# A minibinder against phytanoyl-CoA dioxygenase, change by change

A tryptophan on one of the target's helices marks this site, forming an aromatic patch with a phenylalanine and a histidine beside a run of β-strands. The target is phytanoyl-CoA dioxygenase from Rhabditina, and the binder is a 71-residue miniprotein. All structures here are computed, and the effects on binding are estimated from them without experimental testing.

Target sequence: MHQDLHYFPFRPADFICCAWTAMEKVNRANGCLVVVPGTHKGTLLPHEYPKWEGGVNKAYHGIQDYDPSMPRTYVEMEAGDTVFFHPILIHGSGANRTEGFRKAISCHYANDDLCRYIDVKNSTQEELSKEIIDIVKKRVQRHHGDADDLELDYADIWRMRARAVNGTRANL

Starting binder: MRRLPGWPAYEVDGEVFDVFDEELSELEKRVTEEVNHALADEAEAFLRRMSSKEYLVPSKGEAKELVEELQ

Predicted complex (target, then binder):
């Protein structure tokens, strides 16, 4: 279980949204979304990484000390359906217990006029930001052969990857 | 509230690939980016409500034709 806001270096959270689109019919058997209703009104909780296998290729973090007694809702969807939710909403997905793959498209959007980048140094997000920077540096090394001199700001990674879908650029 | 940047990603069994990831096919990248654009109006509507009452807002079928291209 995690909160998507843990990955983003911009605020306020109320002006960010998550969109998850099912590529096929999803249910509890193949790993549909599970959400904890009402947690979108909460706060960003500390997240952690698997400590001894921390070298996995993707920077996946889960909520530290997650309370499994919290009520949960399973989000079953048809192919092509989308759900929109707040970046603080606690959610996850179960294991795919079927023979096929469970595919989805996740998109995140922000109100560029109202959101601002923040400094994640000395925050619960700092460790993740370093992991993401390292991943990006390794990708640059594969394409250009040298990234040791590359100075990356975490916010710049998000600036470079942003797709302008409406309007003109402002703060992000 | 005119600009709405988006960050699209493709997921397979919980593993996340951004549109710059070399492991995605060109078709997967294109469909992922097109879904990102197709959902923009609904994403803007969600953000304009500025309401914290709704934790999950469903939408039916806006990406259906794009999803079918990957079938």
């Amino acid at each position: 279980m995690h909160q998507d806001l843990h990955y983003f270096p911009f605020r306020p959270a109320d002006f960010i949204c998550c969109a998850w689109t099912a590529m096929e019919k999803v249910n509890r058997a193949n790993g549909c979304l599970v959400v904890v209703p009402g947690t979108h009104k909460g706060t960003l909780l500390p997240h952690e990484y698997p400590k001894w296998e921390g070298g996995v290729n993707k920077a996946y973090h889960g909520i530290q000390d997650y309370d499994p007694s919290m009520p949960r809702t399973y989000v079953e969807m048809e192919a092509g359906d989308t759900v929109f939710f707040h970046p603080i909403l606690i959610h996850g997905s179960g294991a795919n217990r079927t023979e096929g793959f469970r595919k989805a498209i996740s998109c995140h959007y922000a109100n560029d006029d109202l959101c601002r980048y923040i400094d994640v140094k000395n925050s619960t997000q700092e460790e993740l930001s370093k992991e993401i920077i390292d991943i990006v540096k390794k990708r640059v090394q594969r394409h250009h052969g040298d990234a040791d001199d590359l100075e990356l700001d975490y916010a710049d990674i998000w600036r470079m990857r942003a797709r302008a879908v409406n309007g003109t650029r402002a703060n992000l | 509230m005119r600009r709405l940047p988006g960050w699209p990603a493709y997921e397979v069994d919980g593993e996340v690939f951004d549109v710059f990831d070399e492991e995605l096919s060109e078709l997967e990248k294109r469909v992922t980016e097109e879904v990102n654009h197709a959902l923009a109006d609904e994403a803007e509507a969600f953000l304009r409500r500025m309401s914290s009452k709704e934790y999950l807002v469903p939408s039916k079928g806006e990406a259906k034709e794009l999803v079918e291209e990957l079938q």

The binder's first and third strands pair with target strands through backbone hydrogen bonds, while its first helix lies across a largely hydrophobic surface. Each variant is made from the best design so far and compared with it.

## W7F

Binder W7, in the first strand, rests against target F10, H108, A110, W158, R161 and A162. It also hydrogen-bonds to the backbone of W158.

With phenylalanine here, predicted affinity is about the same, and W7 stays. The smaller ring loses that hydrogen bond and the A110 contact. It keeps the other packing and the backbone pairing with H108, which appears sufficient in this design.

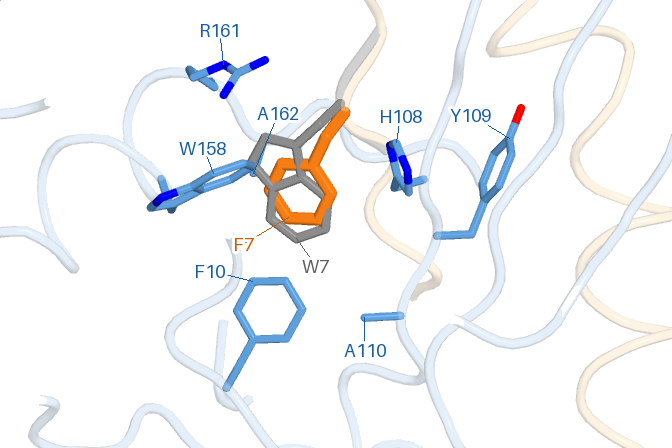
W7F beside target F10, H108 and W158, with the old side chain gray, the new one orange and target residues blue. Dashes in these pictures mark polar contacts in a single prediction; a bond that most other predictions lack is treated as absent in the text.

## D21Y

D21 sits in a binder loop and only grazes target K58 and R139.

The predicted effect of tyrosine is neutral, so the change is dropped. Y21 lies against R139, but this added packing may be worth no more than the aspartate's loose attraction to a positive surface.

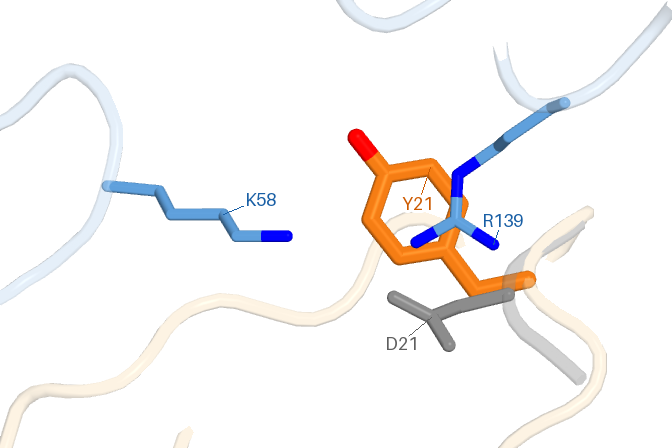
D21Y with target K58 and R139.

## F20E

In the same binder loop, F20 leans on target R161.

Glutamate is predicted to boost binding, and this variant becomes the best design so far. E20 gives up the R161 contact and forms a salt bridge with target R163. A carboxylate plausibly suits this arginine-rich area better than a phenyl ring, although contacts also shift elsewhere, including losses at the binder's N-terminus.

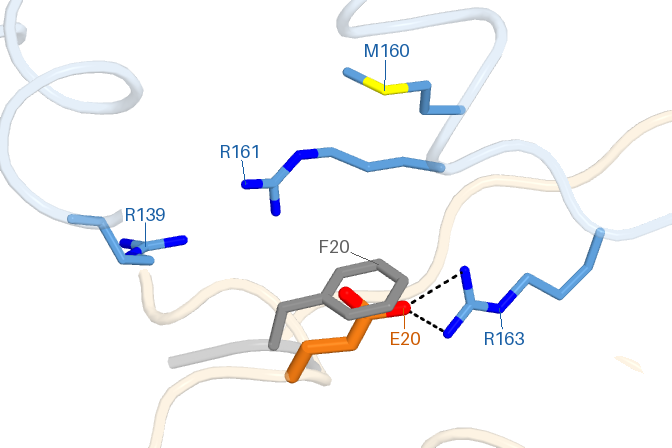
F20E among target R139, M160, R161 and R163.

## Y10I

Binder Y10, in the first strand, lies against target K103 and I105.

Isoleucine leaves predicted affinity level and is not kept. I10 touches target M23 instead, while binder V12 picks up K103. The packing seems to be redistributed with little net gain.

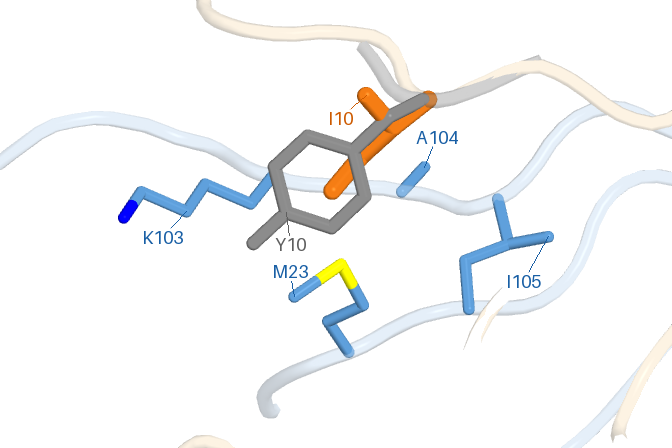
Y10I with target M23, K103, A104 and I105.

## R3Q, L4K, E20Q and Y55H

Binder R3, in the N-terminal loop, pairs with the backbone of target D112 and forms a salt bridge with D113. Binder L4, in the first strand, contacts target Y109 and V165 and pairs with the backbone of V165 and N166. In other binder loops, E20 bridges to target R163, and Y55 touches target V35, P37 and H40.

Together the changes are predicted to diminish binding, and none is retained. Q3 shifts to target V165 and N166, while K4 loses the leucine's packing and backbone bonds. Q20 lacks the salt bridge, and H55 no longer reaches V35. A lysine on a hydrophobic surface may unsettle the strand pairing, but the loss cannot be assigned to any single change.

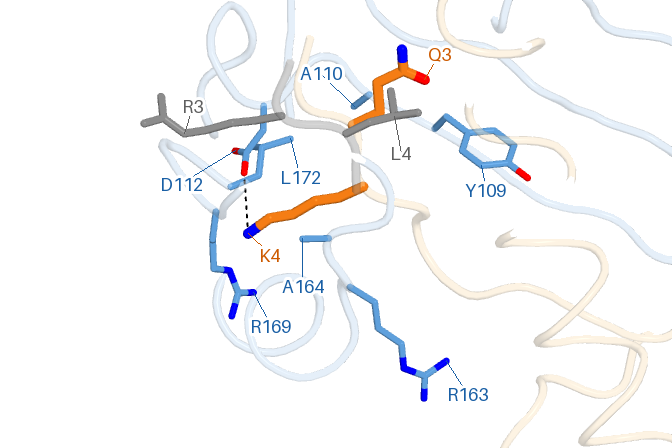
L4K and R3Q near target Y109, A110, D112 and R163, with the old binder laid onto the new pose.

## L56Y

L56, in the binder's third strand, nestles among target V35, V75, V83 and F85.

Tyrosine makes little difference to predicted binding, and leucine remains. Y56 merely brushes target V83 and F84, suggesting that the ring fits this patch poorly. New hydrogen bonds from binder R3 and G61 may compensate, but the contacts do not clearly explain why the lost packing costs so little.

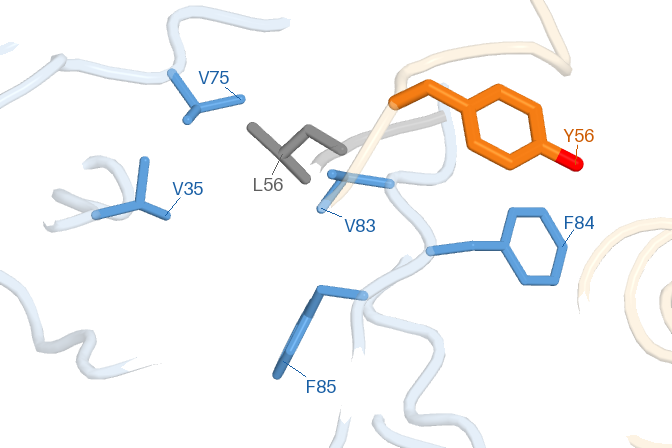
L56Y with target V35, V75, V83, F84 and F85.

## S52T

S52, at the end of the binder's first helix, has only marginal contact with target H40.

Predicted affinity holds steady with threonine, which is not adopted. T52 makes no lasting contact with the target, so its extra methyl group probably has nothing to bury against.

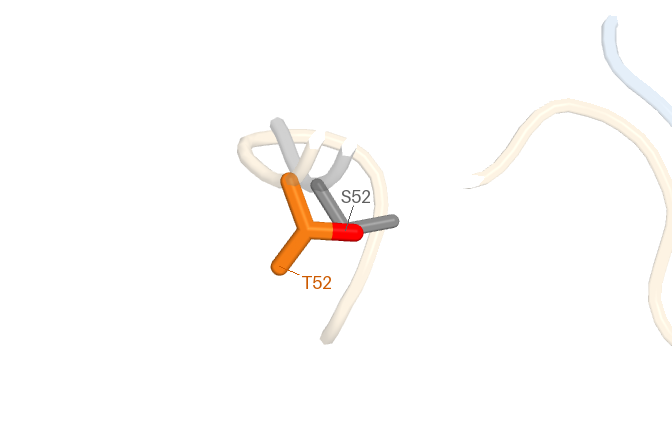
S52T, with no target residue close enough to be drawn.

## E62L

E62 belongs to the binder's second helix and has no stable partner on the target.

Predicted affinity rises with leucine, and E62L joins F20E in the best design so far. L62 packs against target F84 and makes a backbone hydrogen bond to G80, while neighboring binder G61 bonds to target D81. Leucine likely helps seat the start of the helix by covering the aromatic ring. Removing a negative charge near D81 may also help.

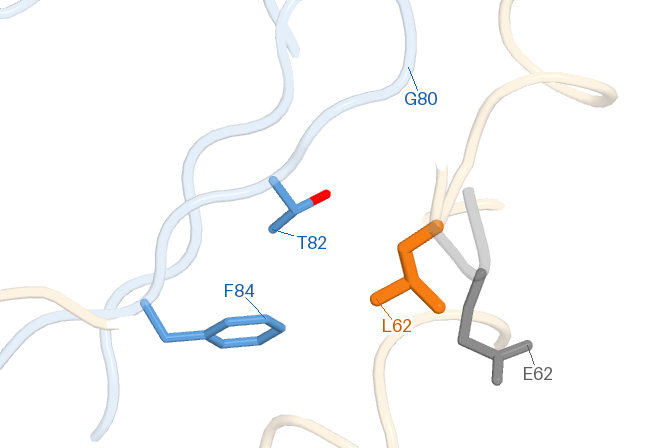
E62L with target G80, T82 and F84.

## S51L

Binder S51, late in the first helix, makes no persistent contact with the target.

Leucine has a neutral predicted effect and is set aside. L51 finds no partner either, and a hydrophobic side chain presumably adds little without a surface in reach.

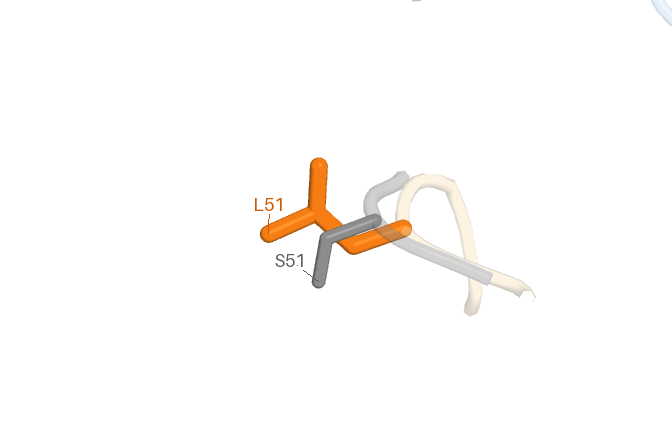
S51L, with no target residue near enough to show.

## W7F with F20E and E62L in place

In the best design so far, binder W7 contacts target Y109 and L172 as well as F10, A110, W158, R161 and A162. It still hydrogen-bonds to the W158 backbone.

Here the predicted effect of phenylalanine is negative, so W7 is retained. F7 touches F10, H108, W158 and A162, but loses the hydrogen bond and the packing against Y109, A110, R161 and L172. The same change is neutral in the starting binder. The indole now appears to fill the pocket more fully, leaving more to lose.

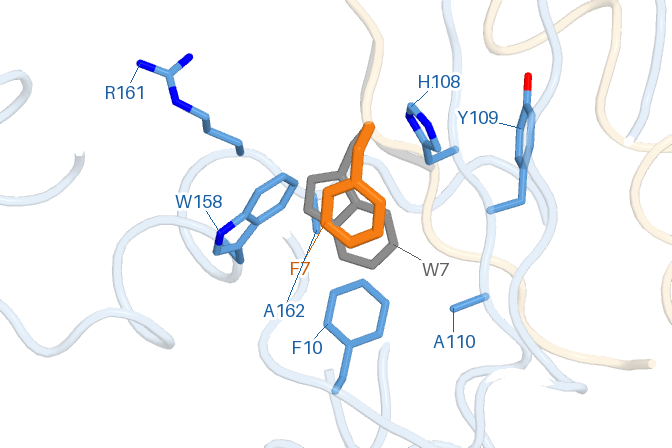
W7F among target F10, H108, Y109, W158 and R161.

## E22D

Binder loop residue E22 hydrogen-bonds to target H143.

Shortening it to aspartate leaves predicted affinity essentially unchanged, and the variant is not taken forward. D22 keeps both the charge and the bond to H143, which probably makes the two acids equivalent here.

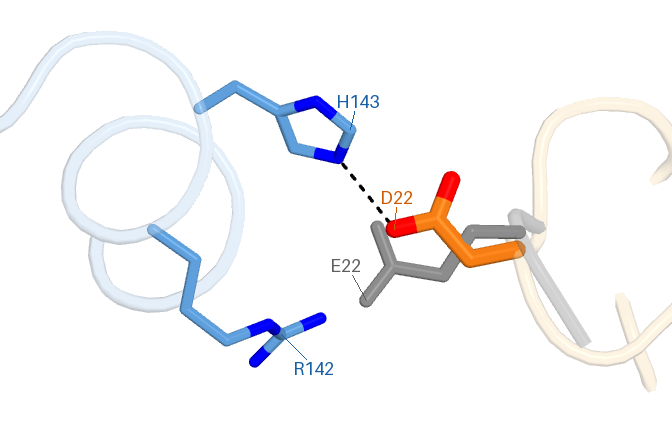
E22D with target R142 and H143.

## P5V, E22D, V57L and P58I

Binder P5, in the first strand, pairs with the backbone of target A110 and touches D112 and L172. Binder E22 bonds to target H143. In the binder's third strand, V57 pairs with the backbone of target F84, and P58 scarcely reaches target T82 and V83.

The combined predicted effect is positive, and all four changes are carried forward. V5 keeps its backbone bond and exchanges L172 for target A162. L57 adds side-chain packing against F84, I58 meets target V75 and V83, and D22 has no steady partner.

Fuller hydrophobic contact along the third strand is a plausible cause, and valine and isoleucine generally suit strands better than proline. E22D is neutral alone and the other changes are not isolated, so the credit belongs to the set.

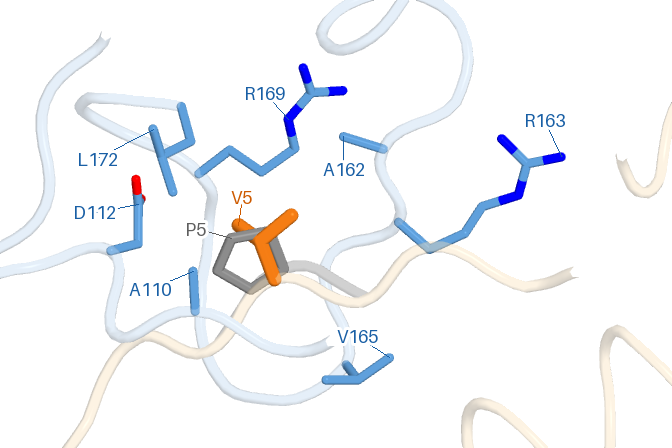
P5V with target A110, D112, A162 and L172.

## K53G

K53, in the loop after the binder's first helix, does not engage the target in any sustained way.

Glycine is predicted to boost binding and enters the best design so far. G53 only skims target H40, and binder E11 loses a hydrogen bond to target S106, so the contacts do not explain the gain. Glycine may let the loop turn with less strain.

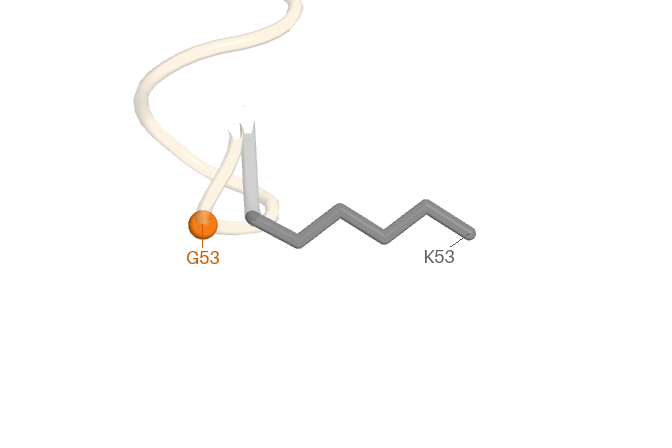
K53G, with no target residue within drawing distance.

## S59T

Binder S59, in the third strand, pairs with the backbone of target T82.

With threonine, predicted affinity neither rises nor falls appreciably, and serine stays. T59 keeps the pairing, adds a hydrogen bond to the T82 backbone and touches target F84. These gains may be offset elsewhere, as binder W7 loses target Y109 and binder L56 loses target V35.

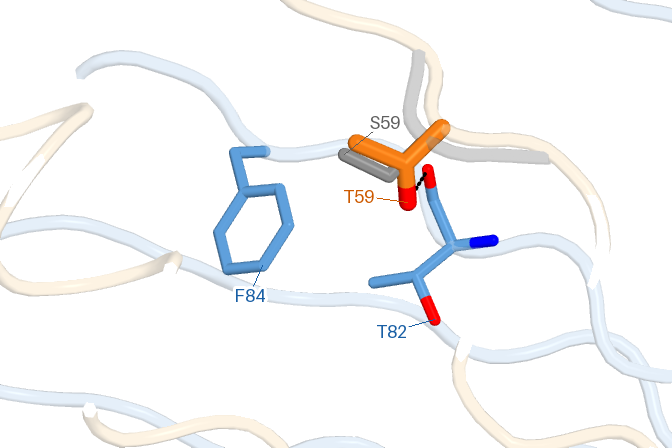
S59T with target T82 and F84.

## L4M

Binder L4 rests on target Y109, A110 and V165 and pairs with the backbone of V165 and N166.

The predicted effect of methionine is neutral, and leucine is kept. M4 preserves the backbone bonds and the packing against Y109 and V165, losing A110. Unlike lysine in the earlier combined variant, another nonpolar side chain seems able to hold this position.

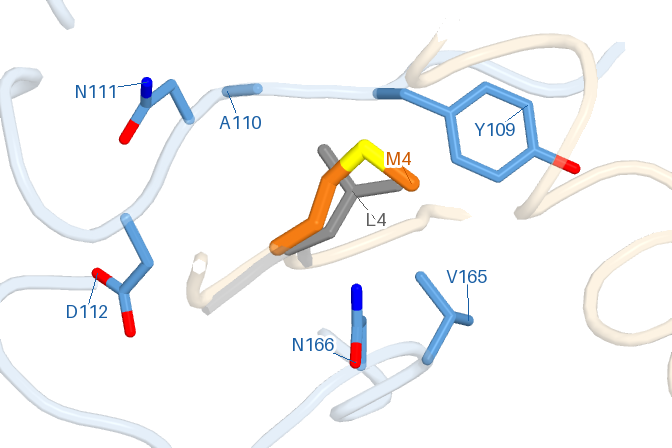
L4M with target Y109, A110, V165 and N166.

## The resulting design

The best design overall is the K53G variant, which also carries P5V, F20E, E22D, V57L, P58I and E62L. Its predicted binding is far better than that of the starting binder, and its interface is modeled with confidence.

Final binder: MRRLVGWPAYEVDGEVFDVEDDELSELEKRVTEEVNHALADEAEAFLRRMSSGEYLLISKGLAKELVEELQ

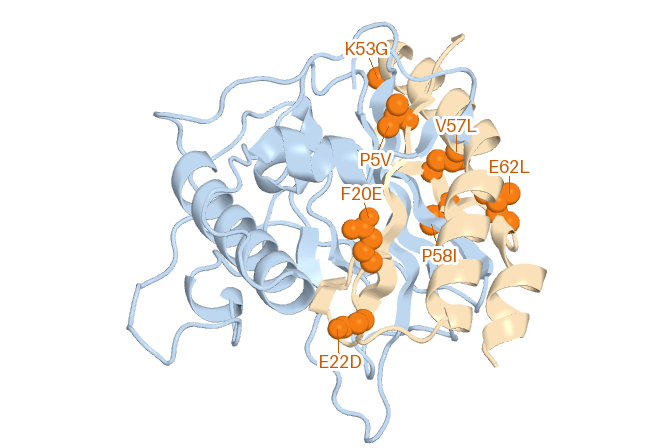
The whole final complex, with the target pale blue, the binder pale orange and the side chains that differ from the start as orange spheres.

## What this target wants from a binder

The predictions favor backbone pairing supported by hydrophobic side chains. The binder's first strand pairs along target A104 to A110 and R163 to N166, and its third strand pairs with target T82 and F84. Binder position 7 is best served by tryptophan in the pocket around target F10 and W158. Position 4 suits leucine or methionine against target Y109 and V165.

Around target V75, V83 and F84, the models favor aliphatic binder residues: leucine at 62 and, as part of a combined change, leucine at 57 and isoleucine at 58. The binder's first helix supplies further contacts through N36, L39, F46 and L47, although no variant tests those positions.

The target's arginines invite acidic partners. Glutamate is preferred to phenylalanine at binder position 20, though its salt bridge does not persist in the final model. There, binder E11, D18, D21 and E33 engage target R102, R139, R161 and R163 between them. Glycine is favored at binder position 53, possibly for the shape of the loop.

The predictions argue against shrinking binder W7 once it is well packed, and against combining a charge at position 4 with the removal of salt bridges. They offer no reward for extra bulk at binder positions 51 and 52, where the side chains fail to engage the target.